# Reading an Interface: A Two-Helix Binder on a DAN Domain

## The target and its site

The target is a DAN domain-containing protein from Strongyloididae, a family of parasitic roundworms. The sequence here may be one domain of a longer protein.

Target sequence: MLKTGRGHISKKKYKKRKGKFQVSVENISSFPQYNSICKTEKINVLVNYNNCISQEITSEYCYGTCYSIFIPKILQRKIKESFQTVSSCVPVKYEIIKIRLECPNQSPDHVYRNIVKVNSCSCKQFFP

The binder is a 64-residue minibinder: two helices joined by a short loop.

Starting binder sequence: DIDKMFEKGLELAIKFLREDIKELAKDYDEDDVEQSIEFLEKQIRENFKLSKEIQKEIIEEENN

The site is a sheet of target strands edged by loops. Much of it is greasy or aromatic: Tyr61, Tyr63, Val90, Pro91, Tyr94, Ile96, Val116 and Phe126. It also has polar features, notably Arg113 and exposed backbone groups around Cys62, Gly64 and Cys66. Binder helix 1 runs past Phe126 and Tyr94, while helix 2 crosses Val116, Tyr61 and Tyr63 toward the loop at Thr65.

All structures and binding outcomes below are computed; none has been measured. Each design is compared with the best design so far, and its edits are kept only if it takes that place.

## The middle and far end of helix 2

What happens if the starting binder takes Glu30Arg and Leu40Val together? Glu30 has no steady target contact. Leu40 lies against target Val116 and Val118.

Result: the pair is predicted to be harmless, with affinity about unchanged, and the best design so far stays as it was. Val40 still reaches Val116 and Val118, and Arg30 finds no steady partner. Swapping one nonpolar side chain for a slightly smaller one probably preserves the greasy contact.

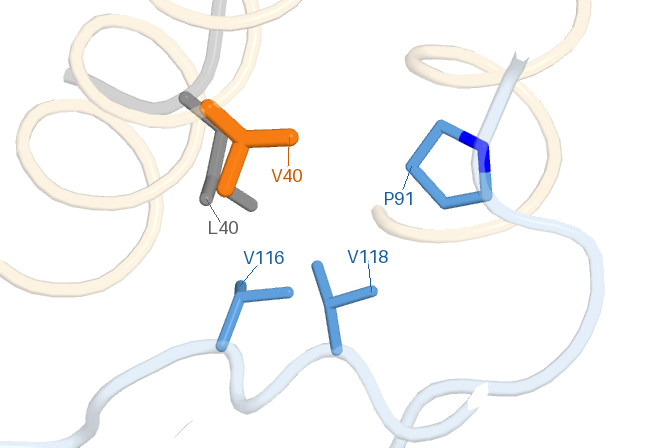
Close-up of Leu40Val near target Pro91, Val116 and Val118, with the old side chain gray, the new one orange and the target blue. Each close-up shows one of several predicted models, with close polar atoms joined by dashes; the text follows the consensus of the predictions, so the two can differ.

Does trimming a side chain near the end of helix 2 matter? The only edit is Ile54Val. Ile54 rests on target Ile28.

Result: this design is predicted to bind more tightly, and Val54 is carried forward. The binder shifts, and Val54 now meets Thr65 and Tyr67. Elsewhere, binder Ile2 and Met5 reach Phe83, and the Gln43 side chain hydrogen-bonds to the backbone of Cys62. The smaller side chain may simply suit the shifted pose better.

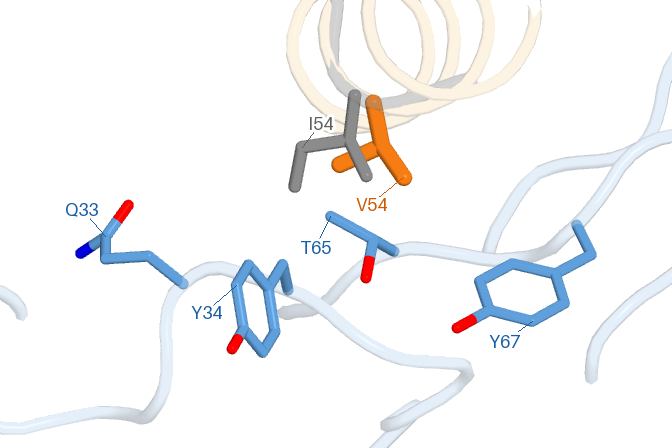
Close-up of Ile54Val near target Gln33, Tyr34, Thr65 and Tyr67.

## The polar rim and the face of helix 1

Can helix 2 trade polar groups for greasy ones? This design combines Asp32Val with Gln43Trp. Asp32 forms a salt bridge with target Arg113 and touches Asn114. Gln43 sits on Tyr61 and Cys62 and hydrogen-bonds to the backbone of Cys62.

Result: the design is predicted to bind far more weakly and is dropped. The model gives no reliable placement, so there are no new contacts to read. Valine has no charge to pair with Arg113, which may be part of the cost, but the two edits cannot be separated.

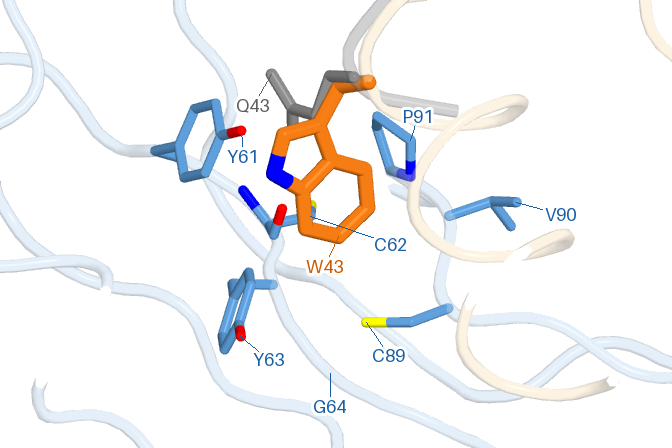
Close-up of Gln43Trp near target Tyr61, Cys62, Tyr63, Gly64, Cys89, Val90 and Pro91.

How does helix 1 respond to two positive charges, Phe6Lys and Leu17Arg? Phe6 lies on target Val86, and Leu17 on Tyr94.

Result: the design ranks far lower, so neither edit is kept. Yet Lys6 still touches Val86, and Arg17 gains contacts with Val90 and Tyr94 plus hydrogen bonds to Tyr94 and the backbone of Pro91. Binder Asp20, however, loses its contacts with Tyr94, and Gln43 loses its bond to Cys62. New bonds at one residue perhaps do not repay those lost nearby.

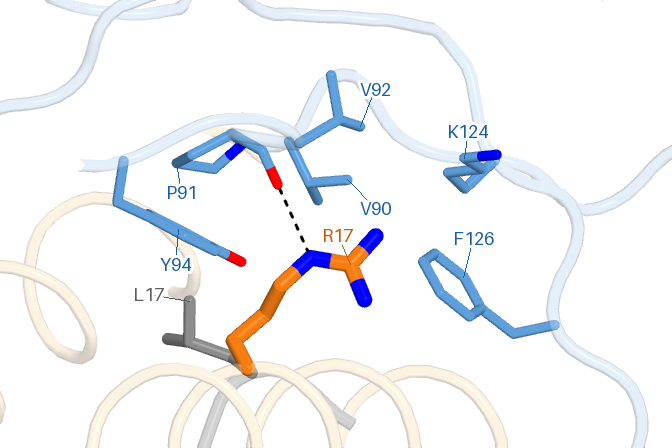
Close-up of Leu17Arg near target Val90, Pro91, Val92, Tyr94, Lys124 and Phe126.

Is the acid at position 20 replaceable? Here Asp20Val comes with Glu62Tyr. Asp20 hydrogen-bonds to target Tyr94 and packs against it; Glu62 touches Ile79.

Result: the pair is expected to reduce affinity greatly, and the best design so far stands. Again the pose is too uncertain to describe. Valine's side chain cannot form the hydrogen bond to Tyr94, a likely loss, though Glu62Tyr may contribute.

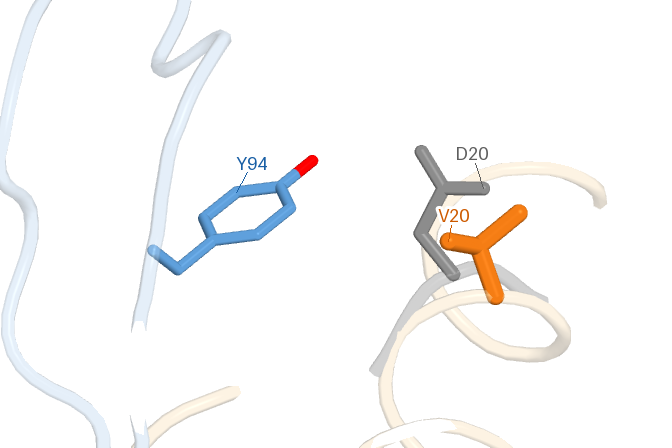
Close-up of Asp20Val near target Tyr94.

## Around Arg113, Phe126 and Phe21

If the charge at position 32 is kept but its side chain lengthened, is that enough? The edits are Asp32Glu and Gln35Arg. Asp32 pairs with target Arg113 and touches Asn114, while Gln35 rests on Phe21.

Result: the design is predicted to be harmful to binding, by a large margin, and is set aside. Glu32 keeps the salt bridge and even hydrogen-bonds to the backbone of Asn114, whereas Arg35 has no steady contact. The pose also shifts, and binder Asn47 loses hydrogen bonds to Cys62 and Ser88. Those distant losses may matter more than anything at position 32 itself.

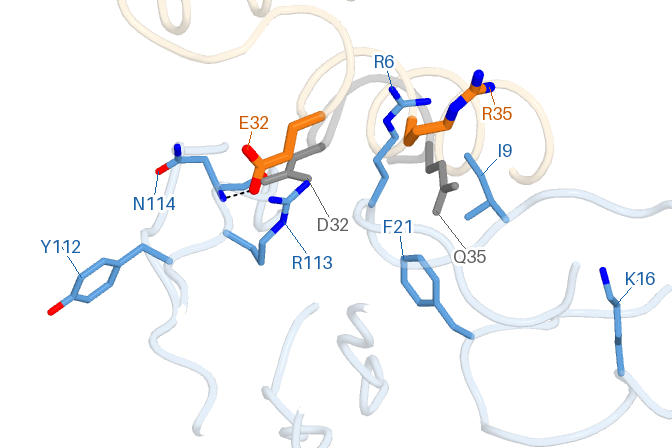
Close-up of Asp32Glu and Gln35Arg near target Arg6, Ile9, Lys16, Phe21, Tyr112, Arg113 and Asn114.

What do a smaller residue and a reversed charge do on helix 1? This design has Leu12Ala and Asp20Arg. Leu12 packs on target Phe126; Asp20 both hydrogen-bonds to and packs on Tyr94.

Result: it ranks lower, and both edits are dropped. Ala12 still meets Phe126, but Arg20 only grazes Tyr94. The weakened Tyr94 contact is a plausible reason, although alanine also offers less nonpolar surface.

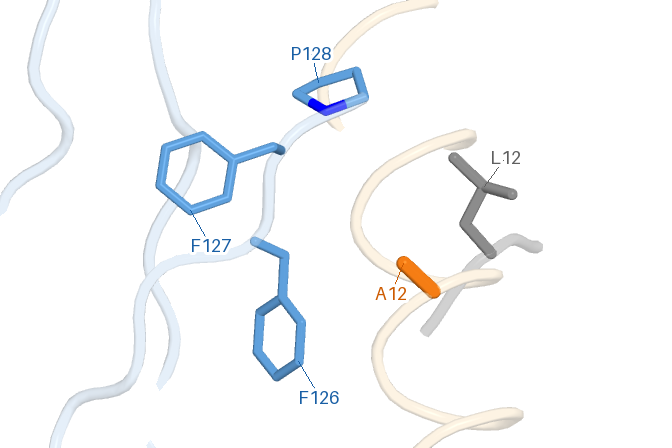
Close-up of Leu12Ala near target Phe126, Phe127 and Pro128.

Does position 6 need an aromatic ring, or will any greasy side chain do? Phe6Val is tested alone. Phe6 lies on target Val86.

Result: the edit is expected to hurt, and Phe6 remains. Val6 makes only slight contact with Ser68 and Val86, and binder Ile2 and Met5 come away from Phe83. Valine is much smaller than phenylalanine, so it probably covers this patch less well.

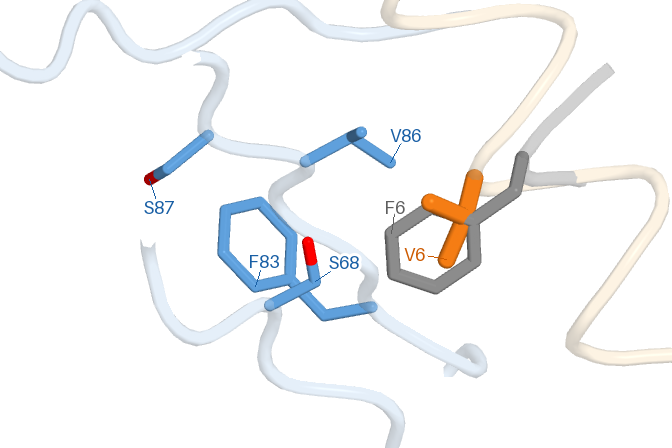
Close-up of Phe6Val near target Ser68, Phe83, Val86 and Ser87.

What if two polar residues of helix 2 become greasy, through Gln35Trp and Glu62Ile? Gln35 touches target Phe21, and Glu62 touches Ile79.

Result: predicted affinity barely moves, so the best design so far is unchanged. Trp35 has no steady contact, while Ile62 stays on Ile79. Losing the Phe21 contact appears tolerable here, which suggests it carries little weight.

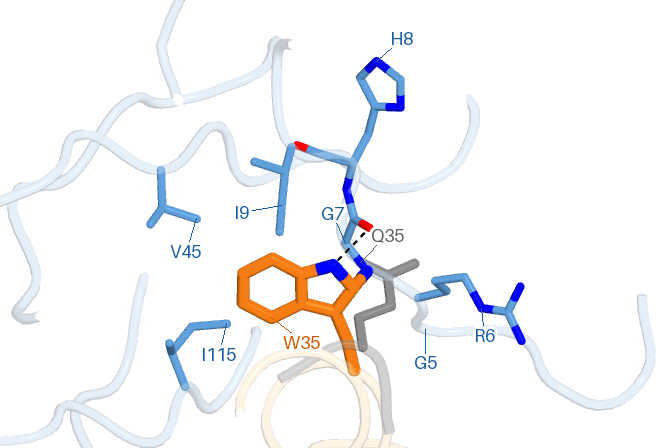
Close-up of Gln35Trp near target Gly5, Arg6, Gly7, His8, Ile9, Val45 and Ile115.

## From Tyr94 to the end of helix 2

Can a charged side chain replace a greasy one beside the Tyr94 strand? The edits are Leu24Arg and Glu57Lys. Leu24 packs on target Tyr94, Glu95 and Ile96; Glu57 has no steady contact.

Result: the pair is predicted to be helpful, and Arg24 and Lys57 both carry forward. Arg24 stays against Tyr94 and adds a hydrogen bond to its backbone, while Lys57 still touches nothing steadily. Arginine can form a bond that leucine cannot, a likely source of the gain, though Lys57 was not tested apart.

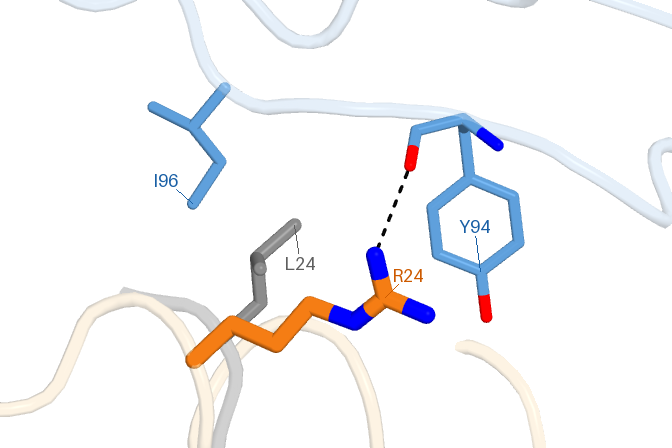
Close-up of Leu24Arg near target Tyr94 and Ile96.

Would an acid be tolerated at position 48? Phe48Glu is the sole edit. Phe48 packs on target Ser88 and Phe126, and its backbone hydrogen-bonds to Ser88.

Result: this design is predicted to bind far more weakly, and Phe48 stays. Glu48 only brushes Ser88, and contact with Phe126 is gone. A negative charge is probably a poor substitute for an aromatic ring beside Phe126.

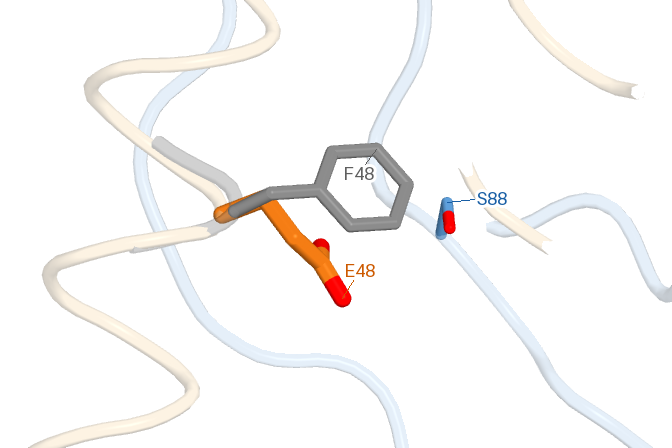
Close-up of Phe48Glu near target Ser88.

What follows from shrinking one helix 2 residue and lengthening another, with Phe39Ala and Ser51Gln? Phe39 covers target Ile43 and Tyr61. The Ser51 side chain hydrogen-bonds to the backbone of Cys66.

Result: affinity is expected to fall sharply, and neither edit survives. Ala39 touches Val23 instead, and Gln51 packs on Thr65 without the Cys66 bond. Binder Gln43 also loses its contacts with Cys62. The lost aromatic surface may be costly, but the edits' shares are unknown.

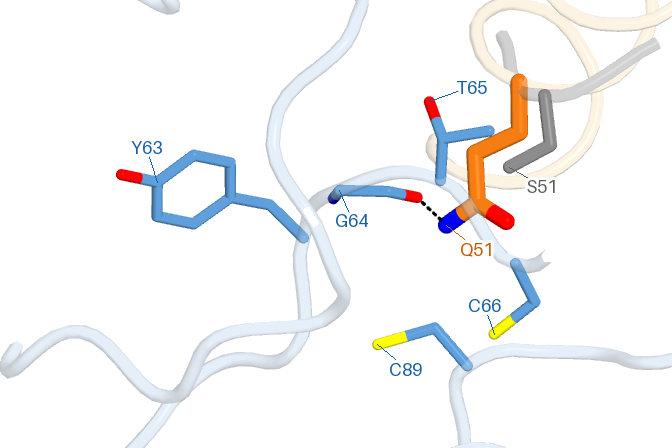
Close-up of Ser51Gln near target Tyr63, Gly64, Thr65, Cys66 and Cys89.

How much does the tail of helix 2 matter? Lys57Pro and Ile58Ser are made together. Lys57 has no steady target contact, while Ile58 packs on target Tyr67.

Result: the design ranks far lower and is discarded. Neither new residue has a steady contact, and the binder shifts, with Phe39 leaving Ile43 and Tyr61. Proline tends to disrupt helices and serine is less greasy than isoleucine, so either could be responsible.

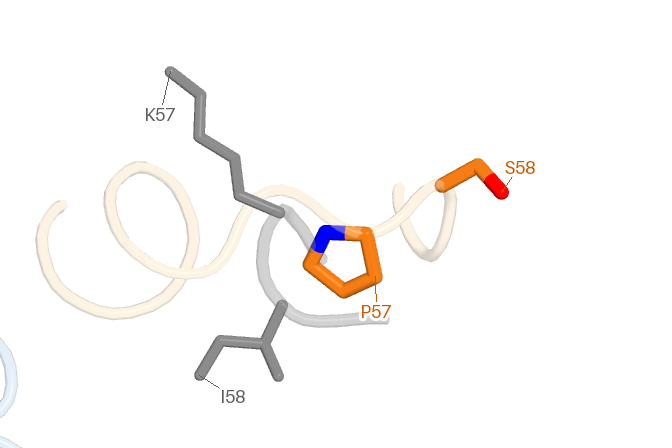
Close-up of Lys57Pro and Ile58Ser, where no target residue is close enough to be drawn.

## The Val116 strand and the Gly64 loop

Can grease move from one helix to the other? Ile21Val trims helix 1 as Ser36Ile adds bulk to helix 2. Ile21 packs on target Tyr94 and Val116; Ser36 touches Val116 and hydrogen-bonds to its backbone.

Result: the design is predicted to bind more tightly, and both edits are kept. Val21 now only skims Tyr94, but Ile36 spreads over Ile96, Ile115 and Val116. Binder Asp29 also gains a salt bridge with Arg113. The added nonpolar contact at position 36 likely outweighs the lost hydrogen bond.

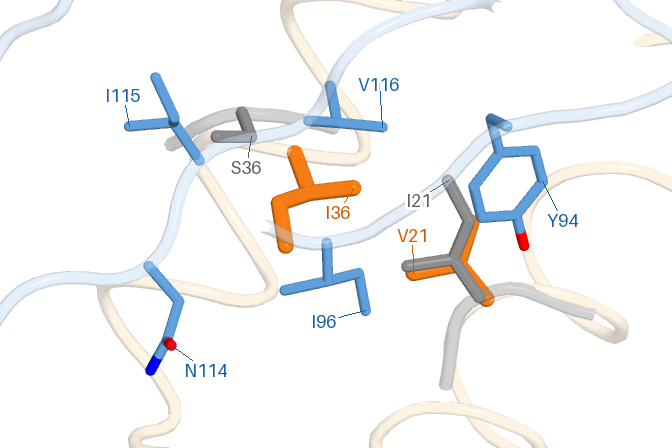
Close-up of Ile21Val and Ser36Ile near target Tyr94, Ile96, Asn114, Ile115 and Val116.

Could another polar side chain do the work of Asn47? The single edit is Asn47His. Asn47 packs on target Tyr63 and Cys89, and its side chain hydrogen-bonds to the backbones of Cys62, Gly64 and Cys89. Its own backbone bonds to Ser88.

Result: this is predicted to be very harmful, and Asn47 is retained. No dependable pose emerges, so the new contacts are unknown. Histidine's bulkier ring may be unable to replace that compact set of bonds.

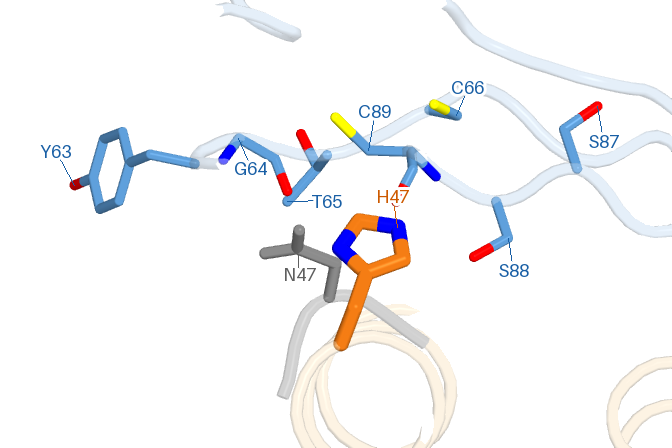
Close-up of Asn47His near target Tyr63, Gly64, Thr65, Cys66, Ser87, Ser88 and Cys89.

Finally, what do Phe16Gln and Leu50Ile do together? Phe16 packs on target Phe126, and Leu50 on Tyr63.

Result: the pair is expected to hurt badly, and the best design so far holds. Gln16 merely grazes Lys124 and Phe126, while Ile50 moves from Tyr63 to Thr65. Replacing an aromatic ring with a polar chain beside Phe126 is a plausible cost, but Leu50Ile may share it.

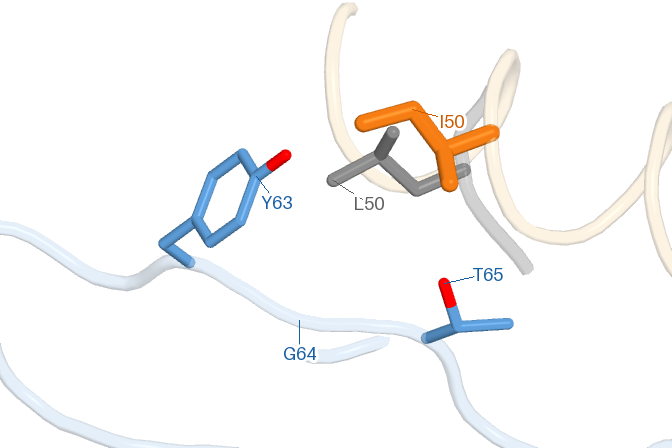
Close-up of Leu50Ile near target Tyr63, Gly64 and Thr65.

## The overall best design

The overall best is the design that added Val21 and Ile36. It also carries Val54, Arg24 and Lys57, and is predicted to bind far more tightly than the start.

Final binder sequence: DIDKMFEKGLELAIKFLREDVKERAKDYDEDDVEQIIEFLEKQIRENFKLSKEVQKKIIEEENN

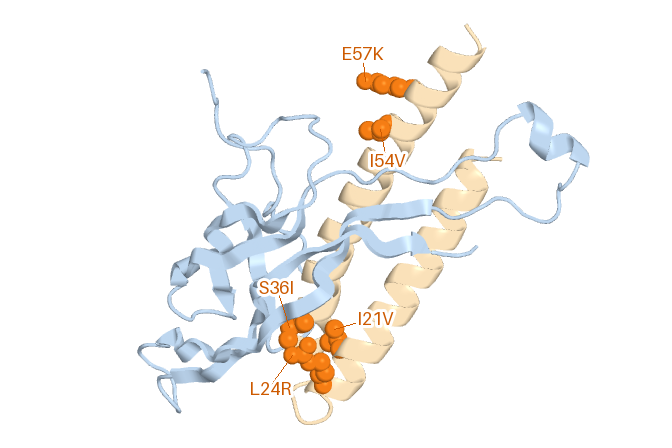
The whole final complex, with the target pale blue, the binder pale orange and the side chains that differ from the start shown as orange spheres.

## What this target wants from a binder

The predictions favor aromatic side chains at binder positions 6 and 48, where single edits isolate the cost of losing them. Phe16 and Phe39 look similar, with more doubt because their edits came in pairs. Asn47 is the clearest polar requirement, serving the backbone groups around Cys62, Gly64 and Cys89.

Near Tyr94, they favor Asp20 and a long, bond-forming Arg24. Near Val116, a greasy Ile36 looks useful, while position 40 seems to accept leucine or valine. A compact Val54 suits the Thr65 loop. Asp32 pairs with Arg113, but keeping that charge did not rescue the glutamate design, so charge alone is not a sufficient rule.

What the predictions advise against is putting an acid at position 48, shrinking Phe6, or replacing Asn47. They also caution against combining proline and serine near the end of helix 2. Charge is not barred from greasy surroundings: it appears useful when, like Arg24, it keeps its packing and gains a bond without costing contacts elsewhere.